# Mutating a helical minibinder against a Nocardia WXG100 protein

A phenylalanine lies near the middle of a long, helical binding site on the target, a WXG100 family type VII secretion target protein from Nocardia. The starting binder, 67 residues long, laid two helices along this surface. All structures and binding outcomes described here came from computational prediction, not from measurement.

Target sequence: MTKPVKIEVTGLRASAAKFEDVADKTKHLLDTLKSTTGSKGEAWGNDKSGKKFADGEKGYKKNRDSIFESIAKVAEVFEANARNLRDSAKLYEENEQEMADNLRPRAKRMVSLMRQTQPDRMERG

Starting binder: DDEAKEVIKEAQELTKELEETIEEIEKKAKKKLPKKIVKVLDGILKNAKEAVKSLRKPLKKWESFEN

Predicted starting complex, target first:
Amino acid sequence: MTKPVKIEVTGLRASAAKFEDVADKTKHLLDTLKSTTGSKGEAWGNDKSGKKFADGEKGYKKNRDSIFESIAKVAEVFEANARNLRDSAKLYEENEQEMADNLRPRAKRMVSLMRQTQPDRMERG
Amino acid sequence: DDEAKEVIKEAQELTKELEETIEEIEKKAKKKLPKKIVKVLDGILKNAKEAVKSLRKPLKKWESFEN
């Protein structure tokens, strides 16, 4: 394999690792927020706050659930992106391997033929 | 109230990190990758941008509501 292909695959895999890292941070944030609001839920209008629960709880719960759902969706999207990037890196690696394999057998045959007909590469130096 | 501010702050920081991640990948990928791979990456980046937008929208609403 040539060095440019290896650099590009490394870049794709680094990008996948970035998406995965951020997906993990996103999941951690979601867990932290759920745990924090769960352990301090009284401040957010659990039944402990009484009448604030009736109206404020609906507003907070809607916004909280919307944010939690969005955070969860971001984590899912970023995980899927990481997988897609890794699949693309693997496919790109395999495609370049296939091209190299096709060139390599051809190059062996062509080198044999070129020695008989036109040795112009290394010999010209 | 303090918890709402904390949630908004943490989500805003996450949103910034997500945007930076998308931007970093977009810059690196478009510089050096074959067009075929860039097309796949563009779809991936579009999905990532849409997901971040779906996080930012509720955050904007919540921030506006807290004011």
């Amino acid at each position: 394999m040539t060095k440019p292909v290896k650099i590009e695959v490394t870049g794709l895999r680094a990008s996948a690792a970035k998406f995965e890292d951020v997906a993990d941070k996103t999941k951690h944030l979601l867990d932290t927020l759920k745990s924090t609001t769960g352990s301090k839920g009284e401040a957010w209008g659990n039944d402990k706050s009484g009448k604030k629960f009736a109206d404020g709880e609906k507003g907070y719960k809607k916004n909280r659930d919307s944010i939690f759902e969005s955070i969860a969706k971001v984590a899912e999207v970023f995980e899927a992106n990481a997988r897609n990037l890794r699949d693309s890196a693997k496919l790109y690696e395999e495609n370049e391997q296939e091209m190299a394999d096709n060139l390599r057998p051809r190059a062996k045959r062509m080198v044999s033929l070129m020695r008989q007909t036109q040795p112009d590469r290394m010999e010209r130096g | 109230d303090d918890e709402a501010k904390e949630v908004i702050k943490e989500a805003q920081e996450l949103t910034k990190e997500l945007e930076e991640t998308i931007e970093e990948i977009e810059k690196k990928a478009k510089k050096k990758l074959p067009k075929k791979i860039v097309k796949v990456l563009d779809g991936i980046l579009k999905n990532a941008k849409e997901a971040v937008k779906s996080l930012r929208k509720p955050l904007k609403k919540w921030e506006s509501f807290e004011n």

That phenylalanine, the target's Phe78, met the binder's Leu18, Ile22, Ala48 and Val52. Each design below was made from, and compared with, the best one so far, called the template.

## 1. Alanine at position 55

With alanine in place of the binder's Leu55, the predicted strength of binding shrank. Leucine, on the second helix, had rested against the target's Ser70 and Ile71, and the variant could not be placed reliably. A methyl group probably fell short of that surface.

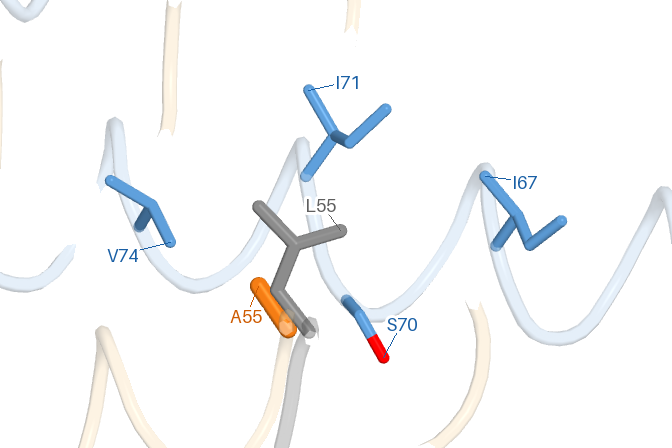
Alanine in place of Leu55 near the target's Ile67, Ser70, Ile71 and Val74, with the old side chain gray, the new one orange and target residues blue. Throughout, dashed lines are the polar contacts of just the one model drawn; the text goes by what most predictions agree on, which may be fewer bonds.

## 2. Asparagine at position 55

Asparagine in place of the binder's Leu55 hurt predicted binding. Again no dependable pose emerged. Asparagine is nearer leucine's size but polar, so the two designs together suggested that the patch around the target's Ile71 needed both reach and hydrophobicity.

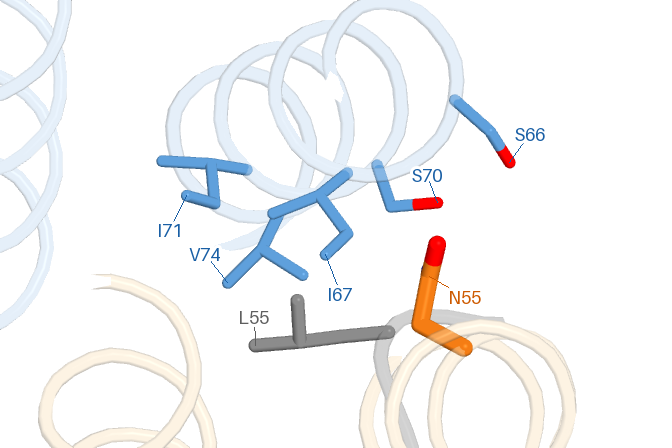
Asparagine in place of Leu55, overlaid on the earlier pose, near the target's Ile67, Ser70, Ile71 and Val74.

## 3. Serine at position 34

With serine in place of the binder's Pro34, predicted affinity went up sharply. Proline, in the loop between the helices, had leaned on the target's Tyr92. Serine instead hydrogen-bonded to the target's Glu8 through both backbone and side chain. Proline has neither a backbone NH nor a hydroxyl to offer a carboxylate, which plausibly explained the gain.

Farther away, the binder's Glu3 gained contact with the target's Thr37 and Tyr60, including a hydrogen bond to the tyrosine. The binder's Leu33 and Ile44 lost touch with the target's Leu12 and Asn84, respectively. This design became the template.

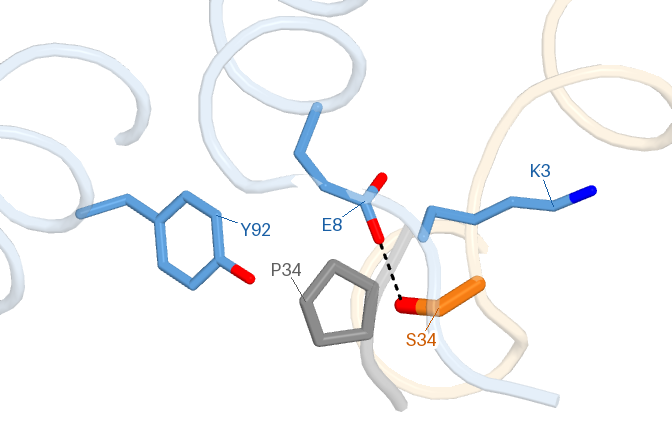
Serine in place of Pro34, with the target's Lys3, Glu8 and Tyr92.

## 4. Serine at position 67

For serine in place of the binder's Asn67, the binding outlook was likely neutral. Neither side chain at this chain end made lasting contact with the target. The template kept asparagine.

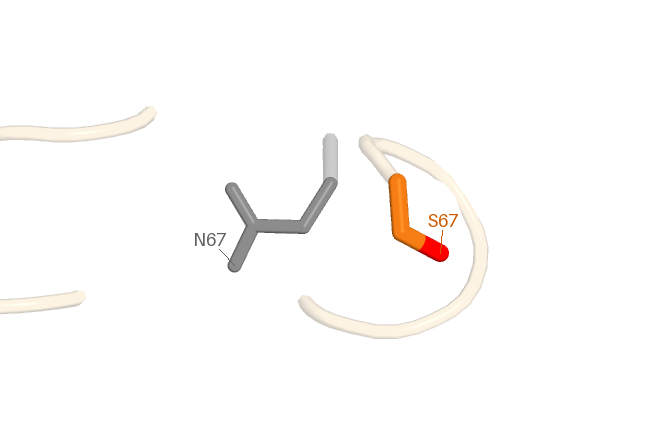
Serine in place of Asn67, with no target residue near enough to draw.

## 5. Tryptophan at 32 and aspartate at 51

With tryptophan in place of the binder's Lys32 and aspartate in place of its Ala51, the modelled strength of binding shrank greatly. Lysine had only brushed the target's Lys3 and Ile7, while alanine had nestled against its Val74 and Val77. The variant had no trustworthy pose. A charge against two valines could be costly, as could a bulky ring at the helix end, but the effects could not be separated.

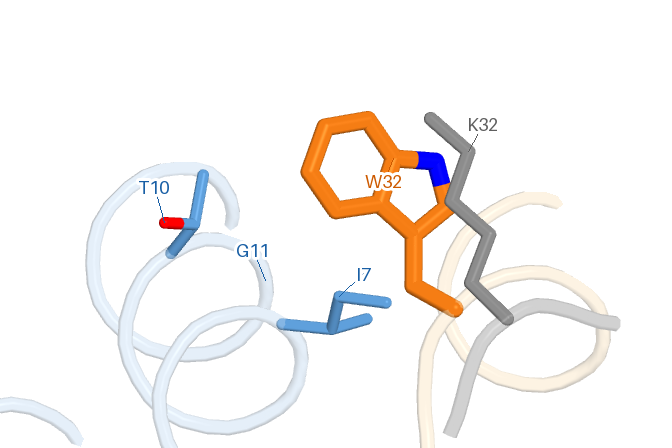
Tryptophan in place of Lys32, with the target's Ile7, Thr10 and Gly11.

## 6. Glycine at 48 and valine at 58

Glycine in place of the binder's Ala48, together with valine in place of its Pro58, hurt predicted binding badly. Alanine had sat against the target's Phe19 and Phe78, whereas glycine merely grazed Val77, Phe78 and Asn81. Valine kept proline's contact with the target's Ile67 and added Ser70.

The binder's Ile44 traded the target's Phe19 for Asn84, and the binder's Glu3 lost its Thr37 contact and Tyr60 hydrogen bond. Looser packing at the phenylalanines was a plausible cause, though neither mutation was tested alone.

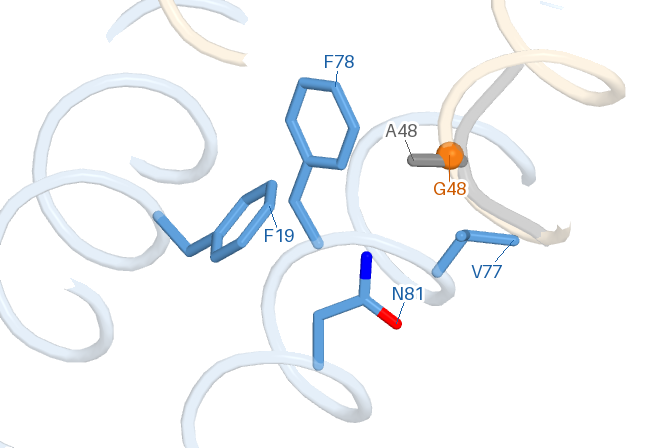
Glycine in place of Ala48, with the target's Phe19, Val77, Phe78 and Asn81.

## 7. Glycine at position 51

With glycine in place of the binder's Ala51, predicted affinity went down steeply. The methyl group facing the target's Val74 and Val77 was gone, and the binder's placement became uncertain. Glycine also destabilizes helices, so both packing and helix stability may have suffered.

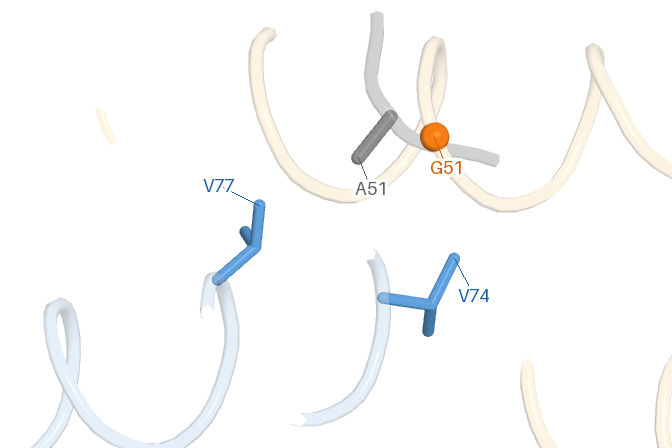
Glycine in place of Ala51, with the target's Val74 and Val77.

## 8. Leucine at position 21

For leucine in place of the binder's Thr21, the predicted binding outlook was strongly negative. Threonine, on the first helix, had fitted against the target's Lys18 and Val22. Leucine met Gly11 and Leu12 instead, in a shifted pose. The binder's Phe65 reached the target's Tyr60, while the binder's Glu3 left Thr37 and Tyr60. The larger side chain apparently did not fit the original spot.

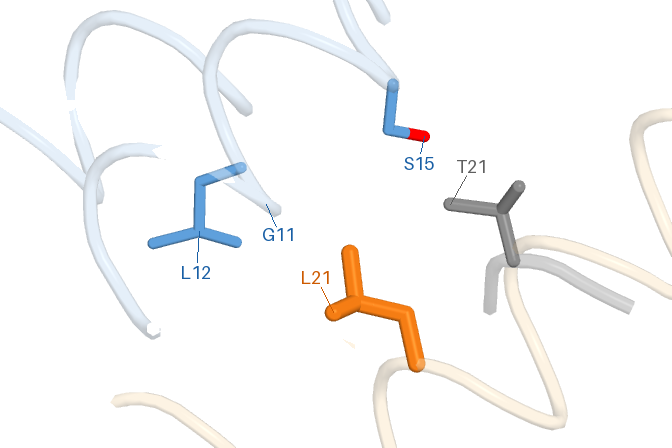
Leucine in place of Thr21, with the old binder overlaid on the new pose, near the target's Gly11, Leu12 and Ser15.

## 9. Tryptophan at position 21

With tryptophan in place of the binder's Thr21, the computed strength of binding shrank drastically. No reliable pose was found. As with leucine, the likely problem was too little room beside the target's Lys18 and Val22.

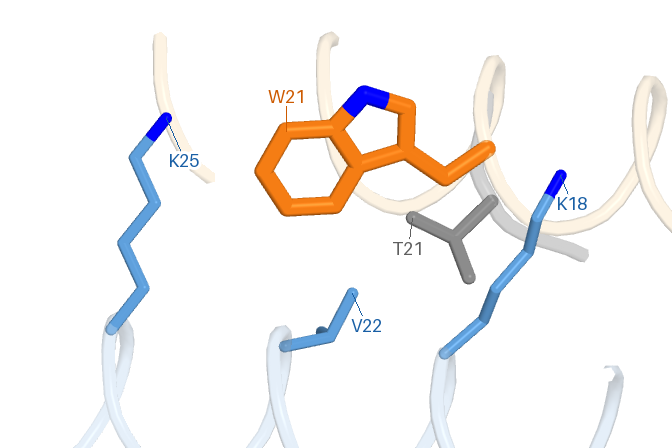
Tryptophan in place of Thr21, with the target's Lys18, Val22 and Lys25.

## 10. Tyrosine at position 31

Tyrosine in place of the binder's Lys31 hurt predicted binding severely. Neither residue held a steady contact with the target, yet the pose moved. The binder's Ala51, Pro58 and Trp62 picked up the target's Phe78, Ser70 and Thr37, respectively, and the binder's Glu3 let go of Thr37 and Tyr60. The contacts did not reveal why this mutation moved the binder.

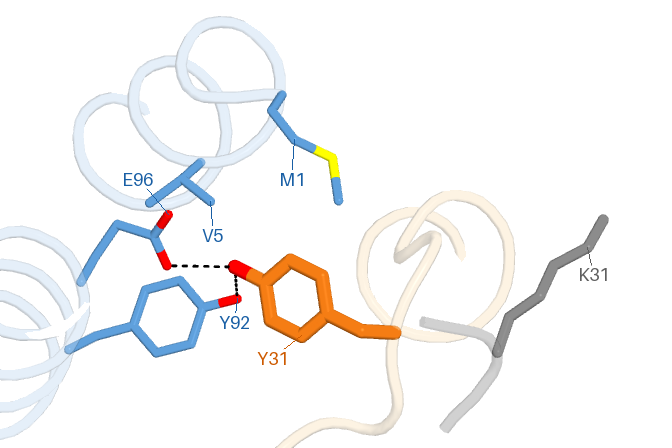
Tyrosine in place of Lys31, with the old binder overlaid on the new pose, near the target's Met1, Val5, Tyr92 and Glu96.

## 11. Alanine at position 32

With alanine in place of the binder's Lys32, predicted affinity went down a long way. The variant found no convincing position on the target. Lysine's glancing contacts with the target's Lys3 and Ile7 were too light to explain so large a loss.

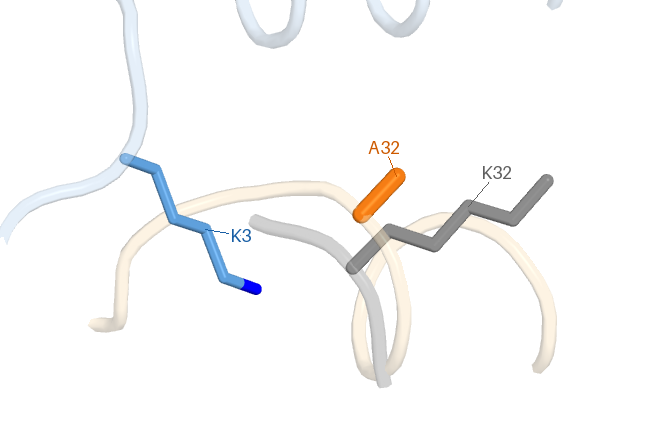
Alanine in place of Lys32, with the target's Lys3.

## 12. Leucine at position 65

For leucine in place of the binder's Phe65, the binding outlook was likely positive. Phenylalanine, late in the second helix, had no lasting target contact, and leucine only skimmed the target's Asn63. The binder's distant Ile37 also gained contact with the target's Glu8. These small differences gave no clear explanation, though leucine's preference for helices may have helped. This design became the template, carrying Ser34 and Leu65.

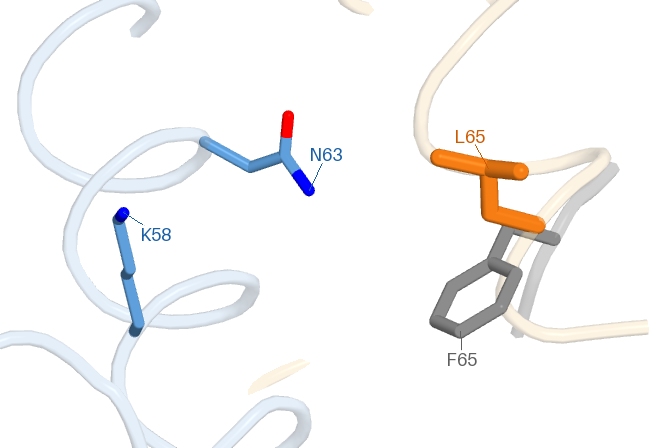
Leucine in place of Phe65, with the target's Lys58 and Asn63.

## 13. Threonine at position 4

With threonine in place of the binder's Ala4, the predicted strength of binding shrank markedly. Both residues lay against the target's Tyr60, but the neighboring binder residue, Glu3, lost its packing and hydrogen bond with that tyrosine. The branched side chain may have crowded the ring or disturbed the start of the helix.

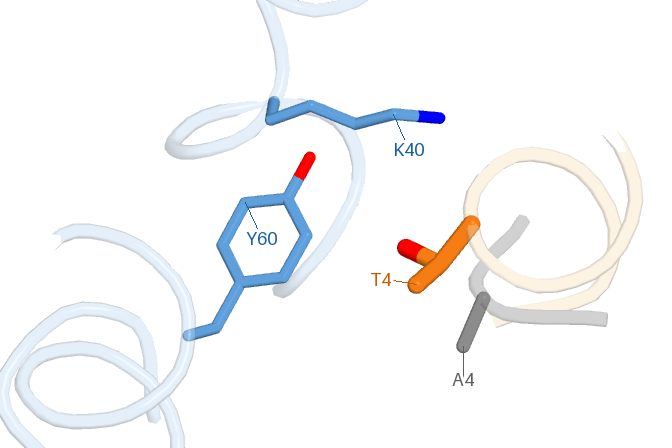
Threonine in place of Ala4, with the target's Lys40 and Tyr60.

## 14. Tryptophan at position 21, revisited

Tryptophan in place of the binder's Thr21, now on the Leu65 template, hurt predicted binding badly. Threonine's fit against the target's Lys18 and Val22 again gave way to an uncertain pose, strengthening the inference that space here was tight.

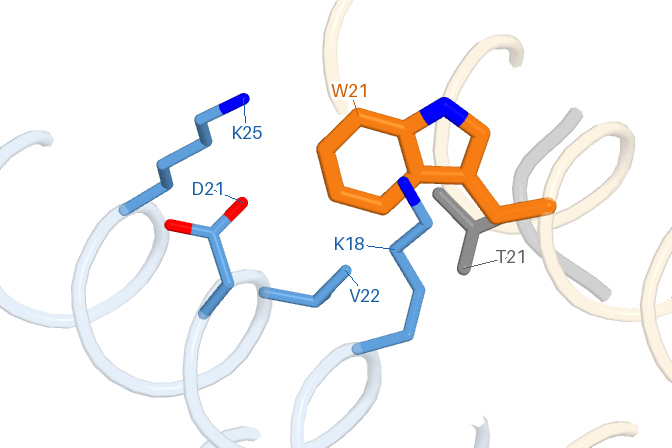
Tryptophan in place of Thr21, with the target's Lys18, Asp21, Val22 and Lys25.

## 15. Phenylalanine at position 14

With phenylalanine in place of the binder's Leu14, predicted affinity went down sharply. Leucine had bridged the target's Thr26, Leu29 and Ile71. The ring kept Thr26 and Leu29 but exchanged Ile71 for Lys25. The binder's Val7 and Ala11 gained contact with the target's Leu33, and Val7 with its Thr36 too, while the binder's Glu3 lost Thr37 and Tyr60. A flat ring seemingly could not settle between the target's helices as leucine had.

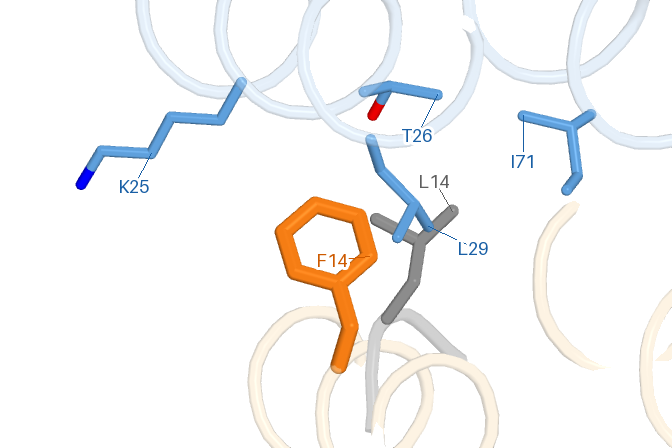
Phenylalanine in place of Leu14, with the target's Lys25, Thr26, Leu29 and Ile71.

## 16. Lysine at 34 and isoleucine at 48

For lysine in place of the binder's Ser34 and isoleucine in place of its Ala48, the binding outlook was likely negative. The binder adopted a different pose. Lysine made no stable contact, giving up serine's hydrogen bonds to the target's Glu8. Isoleucine kept the target's Phe19 but swapped Phe78 for Asn81. Either the lost bonds or the added bulk could have been responsible.

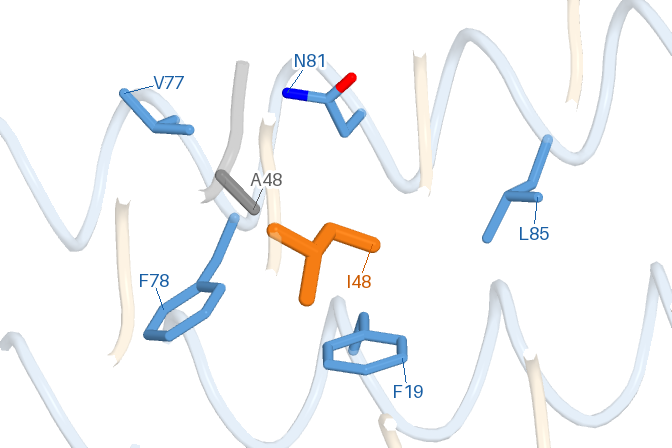
Isoleucine in place of Ala48, with the target's Phe19, Val77, Phe78, Asn81 and Leu85.

## 17. Aspartate at position 17

With aspartate in place of the binder's Glu17, the modelled strength of binding shrank greatly. Glutamate had formed a salt bridge with the target's Lys25. Aspartate, equally charged but one carbon shorter, held no contact and probably could not reach. The binder's Glu3 also came away from the target's Thr37 and Tyr60.

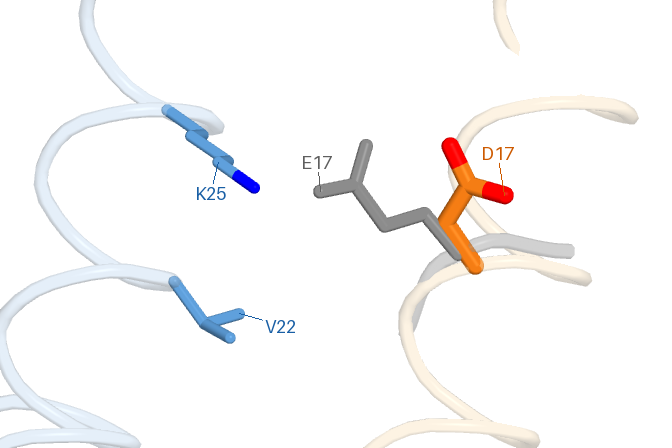
Aspartate in place of Glu17, with the target's Val22 and Lys25.

## 18. Valine at 44 and serine at 61

Valine in place of the binder's Ile44, together with serine in place of its Lys61, helped predicted binding. Valine preserved isoleucine's contacts with the target's Phe19, Asn81 and Leu85, including the backbone hydrogen bond to Asn81. Position 61 made no steady contact before or after, and the binder's Lys36 newly met the target's Tyr92. The smaller valine may have let the helix settle, but neither mutation could be credited alone. Both joined the template.

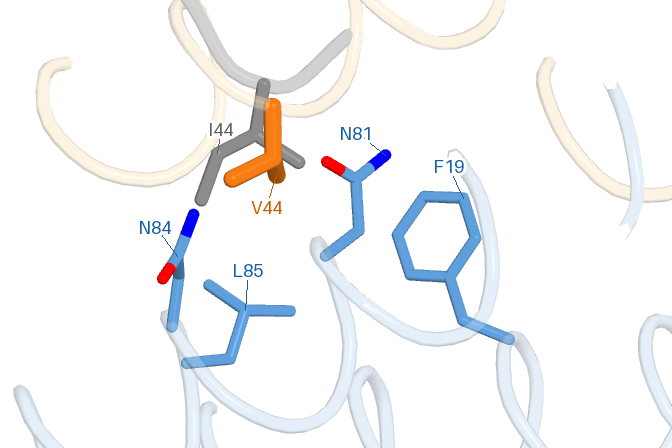
Valine in place of Ile44, with the target's Phe19, Asn81, Asn84 and Leu85.

## 19. Serine at position 32

With serine in place of the binder's Lys32, predicted affinity stayed about the same. In this template, Lys32 had a backbone hydrogen bond to the target's Lys3, whereas serine only brushed Lys3 and Ile7. The lysine side chain thus seemed dispensable here, and the contacts did not explain why alanine had fared so much worse on an earlier template. Lys32 was retained.

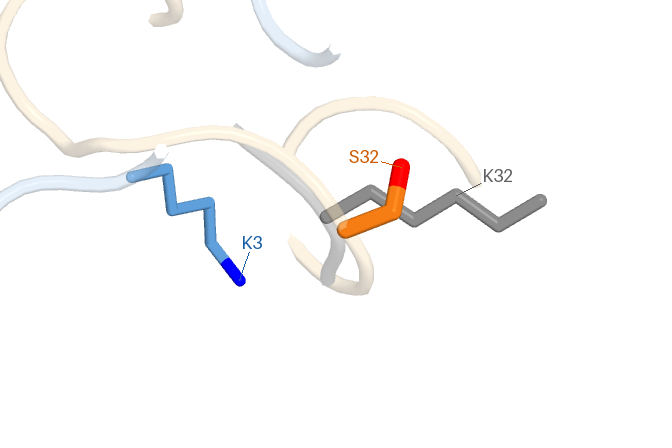
Serine in place of Lys32, with the target's Lys3.

## The resulting binder

Design 18 was the best overall, with a confidently modelled interface and far stronger predicted binding than the start. It carried serine in place of Pro34, valine in place of Ile44, serine in place of Lys61 and leucine in place of Phe65.

Final binder: DDEAKEVIKEAQELTKELEETIEEIEKKAKKKLSKKIVKVLDGVLKNAKEAVKSLRKPLKSWESLEN

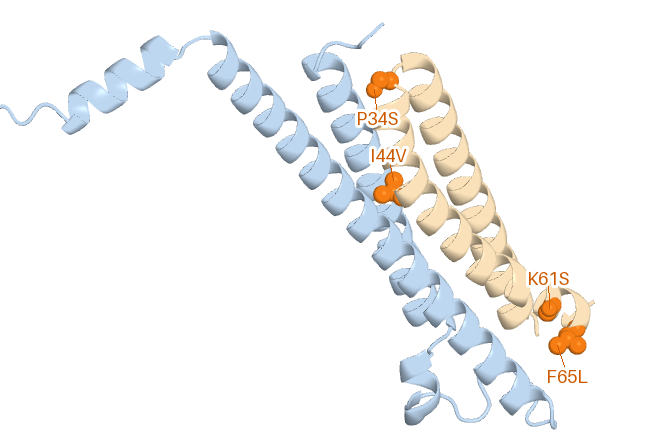
The final complex, with the target pale blue, the binder pale orange and side chains that differ from the start as orange spheres.

## What this target wants

The predictions favored a closely fitted hydrophobic center. On the binder, that meant leucine at 14 and 55 against the target's Ile71, valine at 44 against its Phe19 and Leu85, and alanine at 51 against its Val74 and Val77. A compact threonine suited position 21, and both designs that replaced Ala48 fared worse, though each carried a second mutation. The binder's Leu18, Ile22 and Val52 covered the target's Phe78, and its Trp62 lay against the target's Tyr60, Asn63, Arg64 and Ile67, but none of these was varied.

Around that center, the predictions favored polar groups with the right geometry: serine at 34 for the target's Glu8, and glutamate over aspartate at 17 for its Lys25. Alanine at 4 left the binder's Glu3 bonded to the target's Tyr60, a link lost in several much poorer designs.

They disfavored bulk at binder positions 4, 14 and 21, glycine at 51, and alanine or asparagine at 55. Tyrosine at 31 and alanine at 32 were also costly, so having little contact with the target did not make a position safe to mutate.